Scientist: What is the target, and what do we start from?

Colleague: It is a transposase zinc-ribbon domain-containing protein from Bacteroidales, possibly just one domain of it. The binder is a 70-residue minibinder.

Scientist: So the target sequence is MYEDIVDYDDFSERVGSENDILDLIYNEIWKRTYCPKCERFNTHSRSKYASKNILCHHCSIQWSILQETIFFKTRIDLVKWSYVIYAISFYPRKVSVKWLMTELKINSYNTVWHMANKVKTVANHSPKDKCIFRELEKIFRRHRFI

And the starting binder is DKEFERLYREVARALERGDDKRAKRALKELAREAKKKPGKSYRAVQQTINALWMKGNKELQDLFYDLLEQ

Co-folded model of the target and the binder:
């Protein structure tokens, strides 16, 4: 239960790529839902050309896999986001913004501060965020990070 | 769209009380009616999915998705 925090290099190697995280979000959140415009069930899939988008095959609109999540409009790799979630949620007394900046090689204090605050502040968590956090926790437990 | 609002409220109440038996029954009824009237059910189905995500009950989530796919 009191495992040492895993460093980001080891974490990212075992968790996977940003595309794997996008697949997770798509499969758990969007795959079995309605198109937000035409309101038809199961008419969409991940876009082949815009890797963070979903395409409706009935009405041709696209929308972001990250819509209504704390990741919306992020320019930061989702594996780094997953690490912030991991570190803040399970090792809050061991990490600081400056520590995370070094670990993730992100030179902007404000960027990491906002990421950490979005994760810490439960009021910012949508139903989609709750789902994603649970699925990520399953991954963390599978790899014995926690 | 008062019918679907009522159906959603039945689901929401059952989830709030932790009454899994009533929740399963309410989910089955909502899914059945949603398939009959897909254009009118969109909001209620999405609200139900959101409520299931907030609660974190995987068994009920999987049940509802399976019912919608039938």
């Amino acid at each position: 239960m009191y495992e040492d925090i895993v460093d980001y290099d080891d974490f990212s190697e075992r968790v996977g790529s940003e595309n794997d995280i996008l697949d997770l979000i798509y499969n758990e959140i969007w795959k079995r839902t309605y198109c937000p415009k035409c309101e038809r069930f199961n008419t969409h899939s991940r876009s082949k050309y815009a890797s963070k988008n979903i395409l409706c095959h009935h009405c041709s609109i696209q929308w972001s896999i990250l819509q209504e999540t704390i990741f919306f409009k992020t320019r930061i790799d989702l594996v780094k986001w997953s690490y912030v979630i991991y570190a803040i949620s399970f090792y809050p007394r061991k990490v600081s913004v400056k520590w995370l900046m070094t670990e993730l090689k992100i030179n902007s204090y404000n960027t990491v501060w906002h990421m950490a605050n979005k994760v810490k502040t439960v009021a910012n968590h949508s139903p989609k965020d709750k789902c994603i956090f649970r699925e990520l926790e399953k991954i963390f437990r599978r790899h014995r990070f926690i | 769209d008062k019918e679907f609002e009522r159906l959603y409220r039945e689901v929401a109440r059952a989830l709030e009380r932790g009454d899994d038996k009533r929740a399963k029954r309410a989910l089955k009824e909502l899914a059945r009616e949603a398939k009959k009237k897909p254009g009118k059910s969109y909001r209620a189905v999405q609200q139900t999915i959101n409520a299931l995500w907030m609660k974190g009950n995987k068994e009920l989530q999987d049940l509802f998705y399976d019912l919608l796919e039938q």

Where do they meet?

Colleague: Binder helices 3 and 4 face a site that includes target I29, R32, Y34, E39 and F41, along with a helical stretch around P127, C131 and R134. All structures and outcomes here are computed, so each verdict reflects a modelled interface rather than an experiment. Each mutant is built on the running best and compared with it.

Scientist: What does Y42M/W53F do in helix 3?

Colleague: It scores above the start and becomes the running best. M42 keeps the tyrosine's contacts with target Y34 and E39. F53, like the tryptophan, rests against target I29, P127, K128 and C131, with a backbone hydrogen bond to R134. Elsewhere, binder D62 gains a salt bridge to target R32, and binder K58 no longer sits near the like charge of target K138. Smaller side chains may let the helices settle better, but neither substitution can be credited alone.

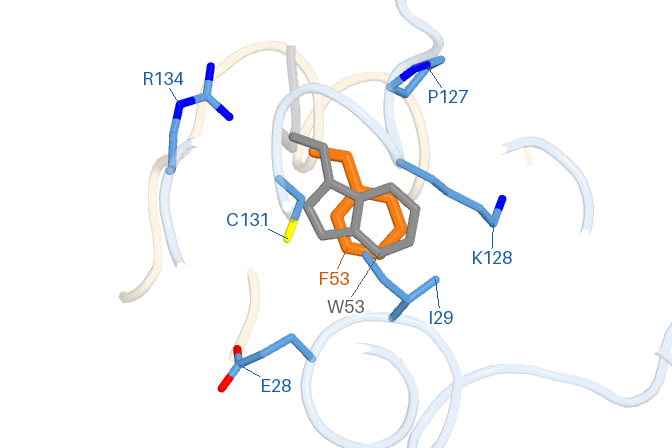
W53F near target I29, P127, K128 and C131, with the old side chain gray, the new one orange and target residues blue. Here and below, any dashes link polar atoms that lie close in one sampled model; some don't hold up in repeat predictions, and the text doesn't count them.

Scientist: And M54Y, next door?

Colleague: That scores far below the running best. The methionine lies against target P127 and K130, whereas with tyrosine the model cannot place the binder reliably. A rigid ring may not fit where a flexible chain does.

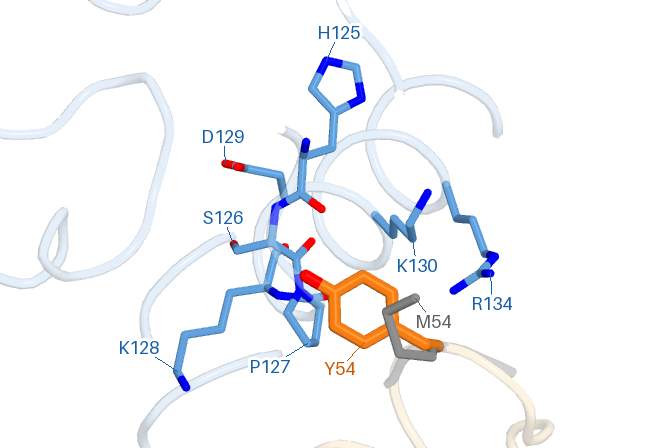
M54Y laid onto the earlier design's pose, near target P127, K130 and R134.

Scientist: What about E69D in helix 4?

Colleague: It is predicted to be strongly deleterious. E69 forms a salt bridge with target R32, and the mutant has no dependable binding mode. Aspartate keeps the charge but is one carbon shorter, so reach probably matters.

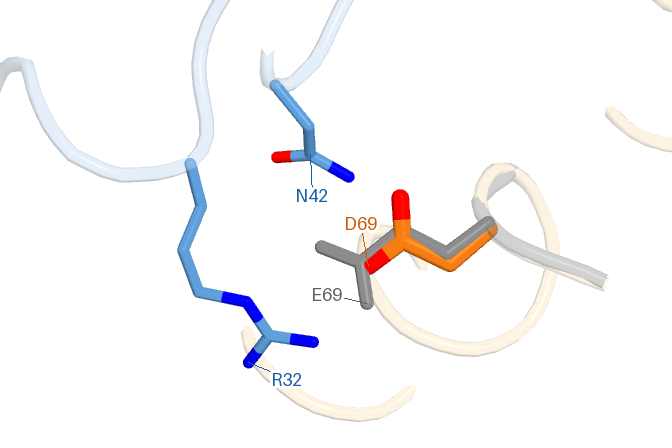
E69D laid onto the earlier design's pose, near target R32 and N42.

Scientist: How does M54V/D66G fare?

Colleague: It scores far below the running best, and its placement is uncertain. Valine is shorter than the methionine touching target P127 and K130, while glycine removes a salt bridge from helix 4 to target R32. Both also favor helices less, and either could be responsible.

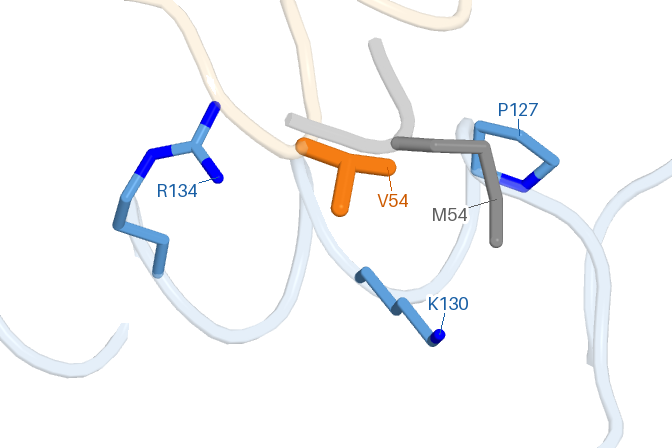
M54V with target P127, K130 and R134.

Scientist: Suppose we add a hydroxyl, with F53Y?

Colleague: The prediction is strongly deleterious, with no trustworthy arrangement of the complex. The phenylalanine sits among target I29, P127, K128 and C131. A hydroxyl at the ring's tip may lack a partner in that largely nonpolar patch. Size alone is a poor explanation, since the start holds tryptophan there.

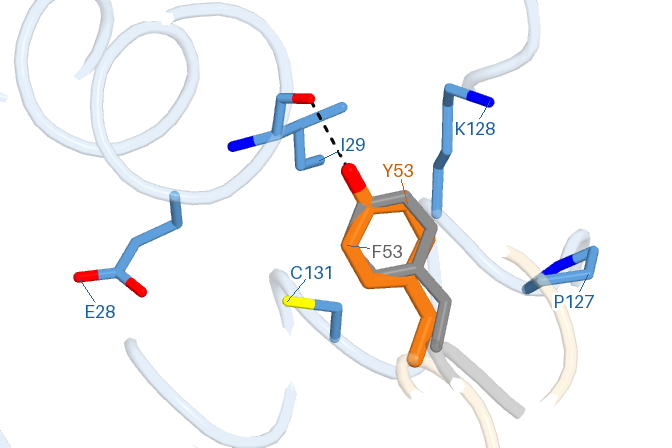
F53Y with target I29, P127, K128 and C131.

Scientist: And F53R/G56Q?

Colleague: This pair also scores far below the running best, leaving the docking unresolved. Arginine brings charge to the same patch, close to target K128. Binder G56, in a loop, only grazes target R134, but glutamine might restrict the turn. The two effects cannot be separated.

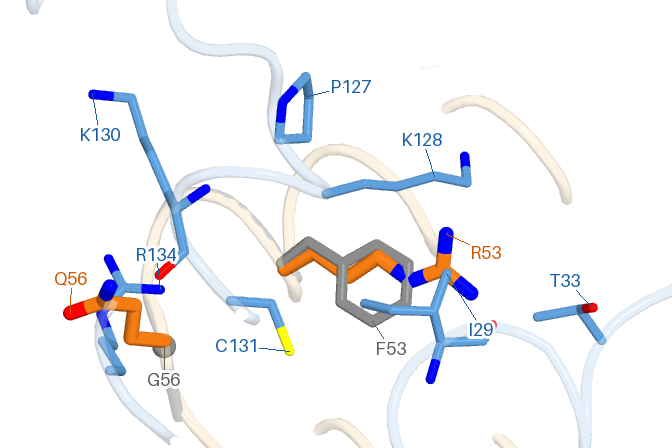
F53R/G56Q laid onto the earlier design's pose, near target I29, P127, C131 and R134.

Scientist: What happens with E69F?

Colleague: It is predicted to be highly deleterious, and the binder has no settled position. Phenylalanine cannot replace the salt bridge to target R32. Taken with the aspartate result, this suggests that the position needs both charge and length.

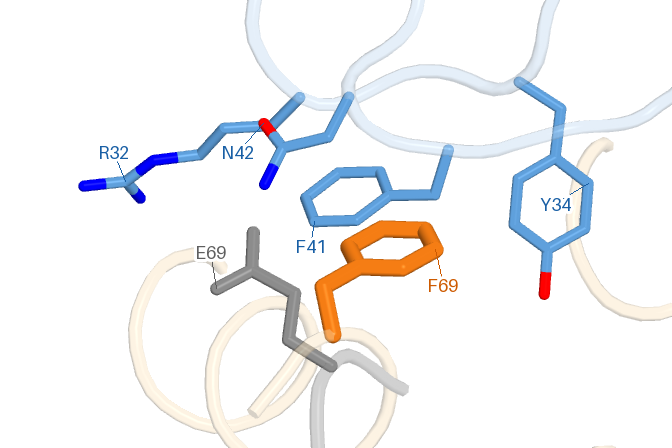
E69F with target R32, Y34 and F41.

Scientist: How about reversing a charge with K58E?

Colleague: That mutant scores far below the running best. K58, in helix 4, forms a salt bridge with target E28, and after the swap the model is unsure where the binder goes. Glutamate would put two negative charges face to face.

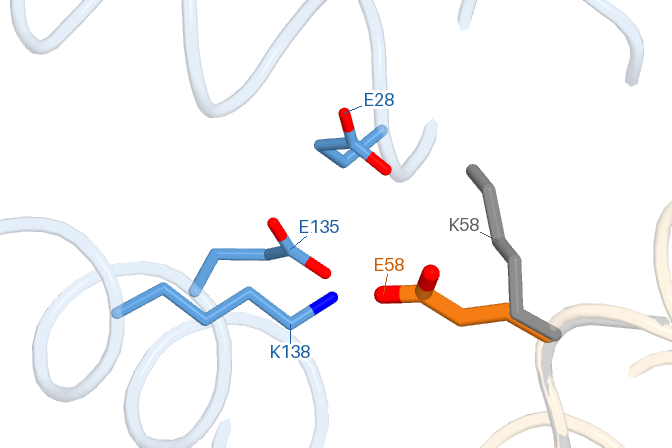
K58E laid onto the earlier design's pose, near target E28, E135 and K138.

Scientist: Back in helix 3, what does Q46I do?

Colleague: It scores below the running best. Isoleucine touches target Y34, as glutamine does. However, binder D62 and D66 lose their salt bridges to target R32, although binder E69 gains packing against it. The branched side chain may shift the binder, but the local contacts do not explain those distant changes.

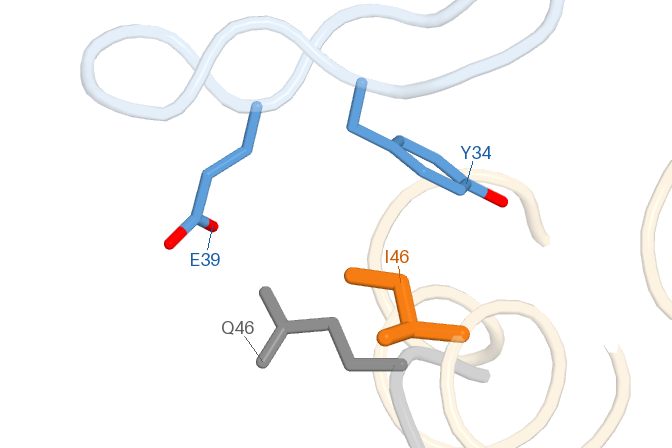
Q46I with target Y34 and E39.

Scientist: And L68Q?

Colleague: The substitution is predicted to be strongly deleterious. L68, in helix 4, leans on target F41, and the glutamine mutant yields no reliable complex. A polar amide is probably a poor cover for that aromatic ring.

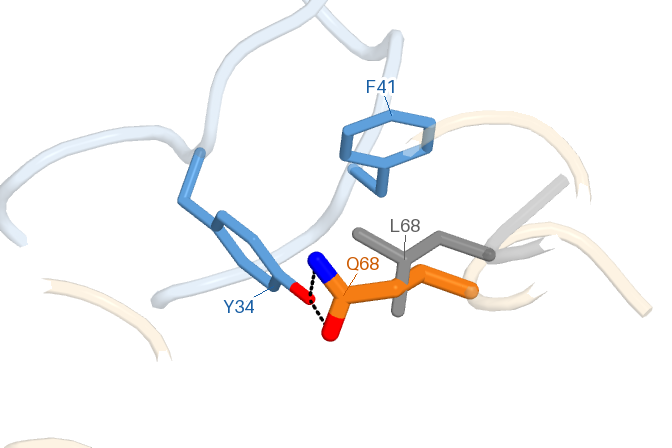
L68Q with target Y34 and F41.

Scientist: What if position 58 is uncharged, as in K58N?

Colleague: It scores far below the running best, again without a credible placement. Asparagine is short and cannot form lysine's salt bridge to target E28. So repulsion is probably not the whole story for K58E, since both substitutions remove that pairing.

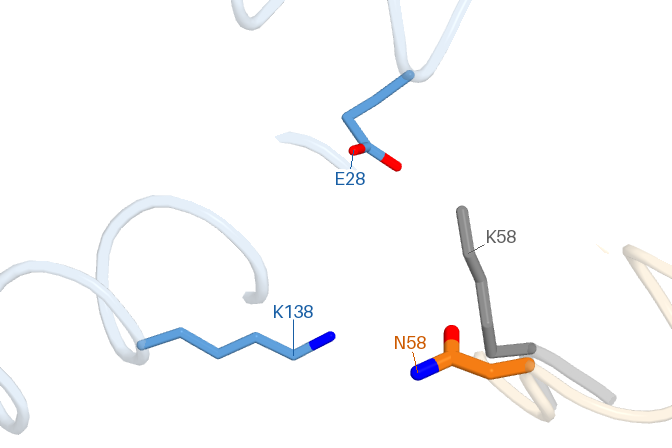
K58N laid onto the earlier design's pose, near target E28 and K138.

Scientist: Where does F53K land?

Colleague: Far below the running best, with the binding mode left in doubt. Lysine puts a charge where the ring meets target I29, P127, K128 and C131. As a lone substitution, it supports the inference that this patch disfavors positive charge.

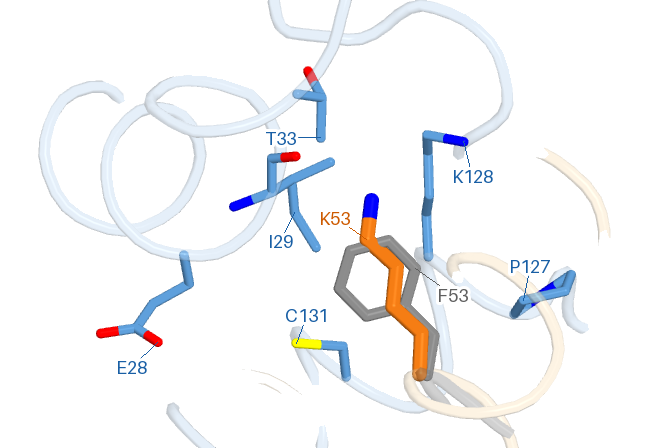
F53K laid onto the earlier design's pose, near target I29, P127, K128 and C131.

Scientist: And a shorter amide, Q46N?

Colleague: It is predicted to be deleterious. Glutamine rests against target Y34, while asparagine hardly reaches it, and new packing between binder E69 and target R32 does not compensate. Like isoleucine, asparagine is shorter than glutamine, so length may matter here.

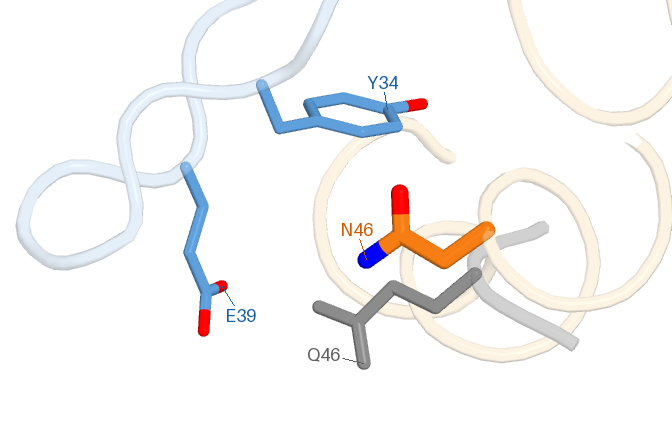
Q46N with target Y34 and E39.

Scientist: What about the isomer swap I49L?

Colleague: It scores far below the running best. I49, in helix 3, nestles against target Y34 and F41, and with leucine the model finds no convincing fit. The two residues are alike in size and hydrophobicity, so the position of the branch may be what counts.

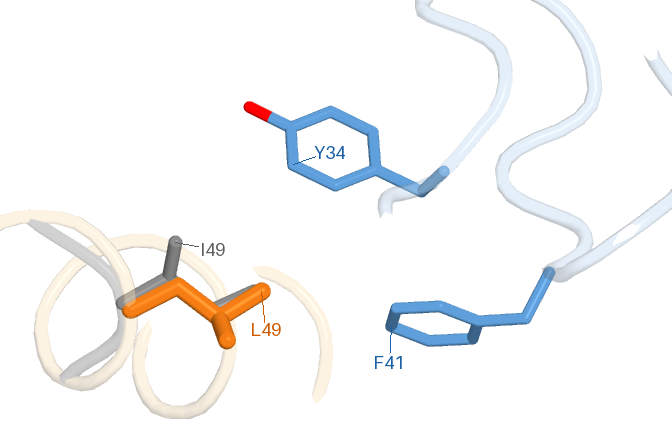
I49L laid onto the earlier design's pose, near target Y34 and F41.

Scientist: How does F53L compare?

Colleague: It scores far above the running best and takes its place. Leucine keeps target P127 and C131 and the backbone hydrogen bond to R134, but gives up I29 and K128. Meanwhile, binder Y65 gains contact with target F41. A compact nonpolar side chain may let the whole binder seat better, even though it touches less itself.

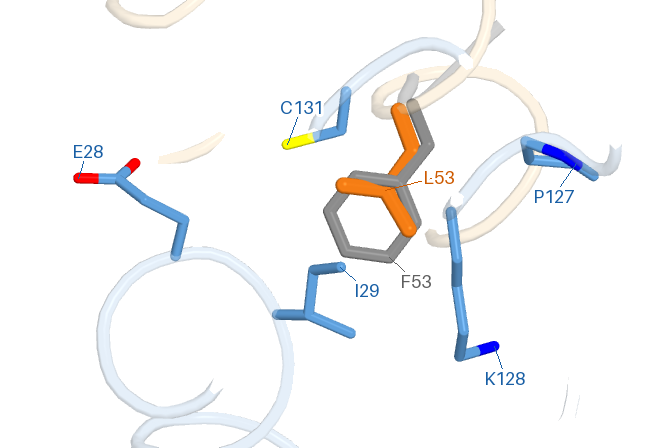
F53L with target I29, P127, K128 and C131.

Scientist: On that background, what does I49P do?

Colleague: It is predicted to be severely deleterious, and no reliable docking emerges. The isoleucine contacts target Y34. Proline changes that shape and, lacking a backbone NH, probably distorts helix 3 as well.

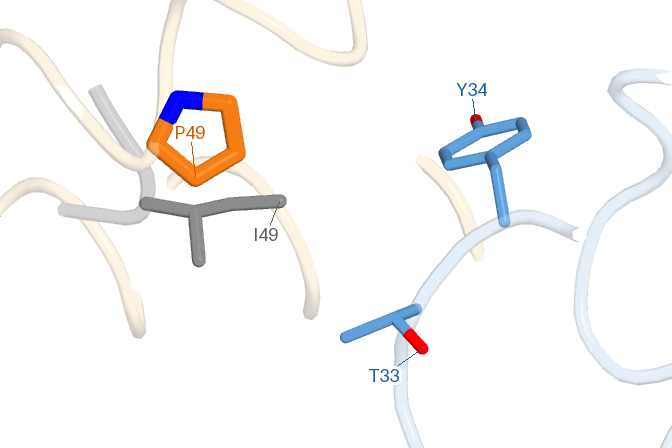
I49P with target T33 and Y34.

Scientist: And Q46R?

Colleague: It is predicted to be beneficial and becomes the running best. In the preceding design, glutamine touches target Y34 and hydrogen-bonds to it. Arginine loses that bond but keeps the packing and adds a salt bridge to target E39, while binder M42 gains contact with target F41. A long chain with a positive tip seems to suit an aromatic ring beside an acid.

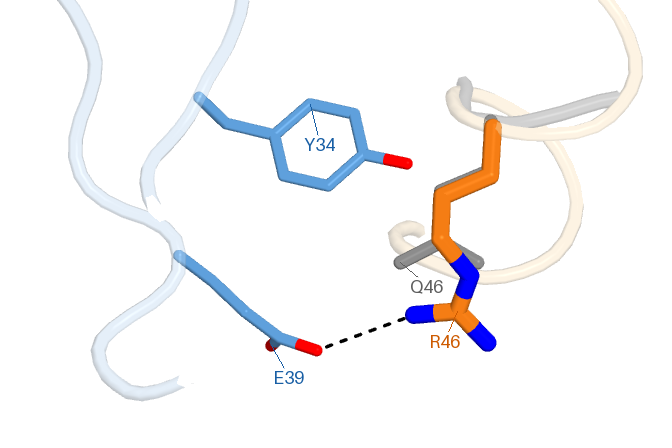
Q46R with target Y34 and E39.

Scientist: Which design is best overall?

Colleague: The one carrying Y42M/Q46R/W53L. It scores far above the start and has a confidently predicted interface. Its sequence is DKEFERLYREVARALERGDDKRAKRALKELAREAKKKPGKSMRAVRQTINALLMKGNKELQDLFYDLLEQ

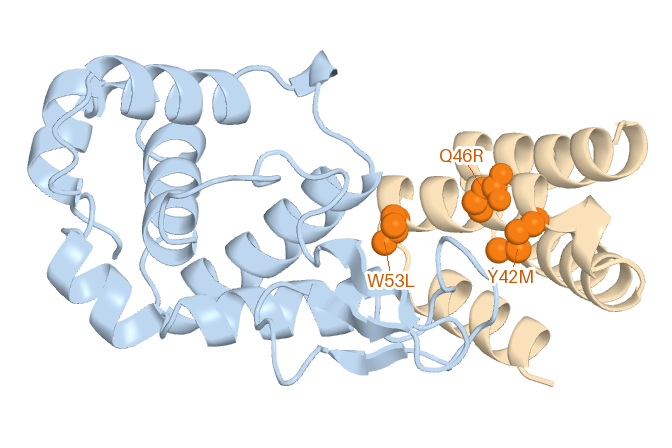
The final complex, with the target pale blue, the binder pale orange and the side chains that differ from the start, M42, R46 and L53, as orange spheres.

Scientist: So what does this target want from a binder?

Colleague: The predictions favor nonpolar cover for target Y34 and F41, supplied by binder M42, I49, Y65 and L68, with isoleucine specifically at 49. Around target P127, they favor a compact leucine at binder position 53 and a flexible methionine at 54. They also favor matched charges with enough reach: binder R46 to target E39, binder K58 to target E28, and binder D62, D66 and E69 around target R32.

In the binder, they disfavor tyrosine or positive charge at 53, tyrosine at 54, leucine or proline at 49, and glutamine at 68. They also argue against shortening the side chain at 46 or 69, or giving up the charge at 58 or 69.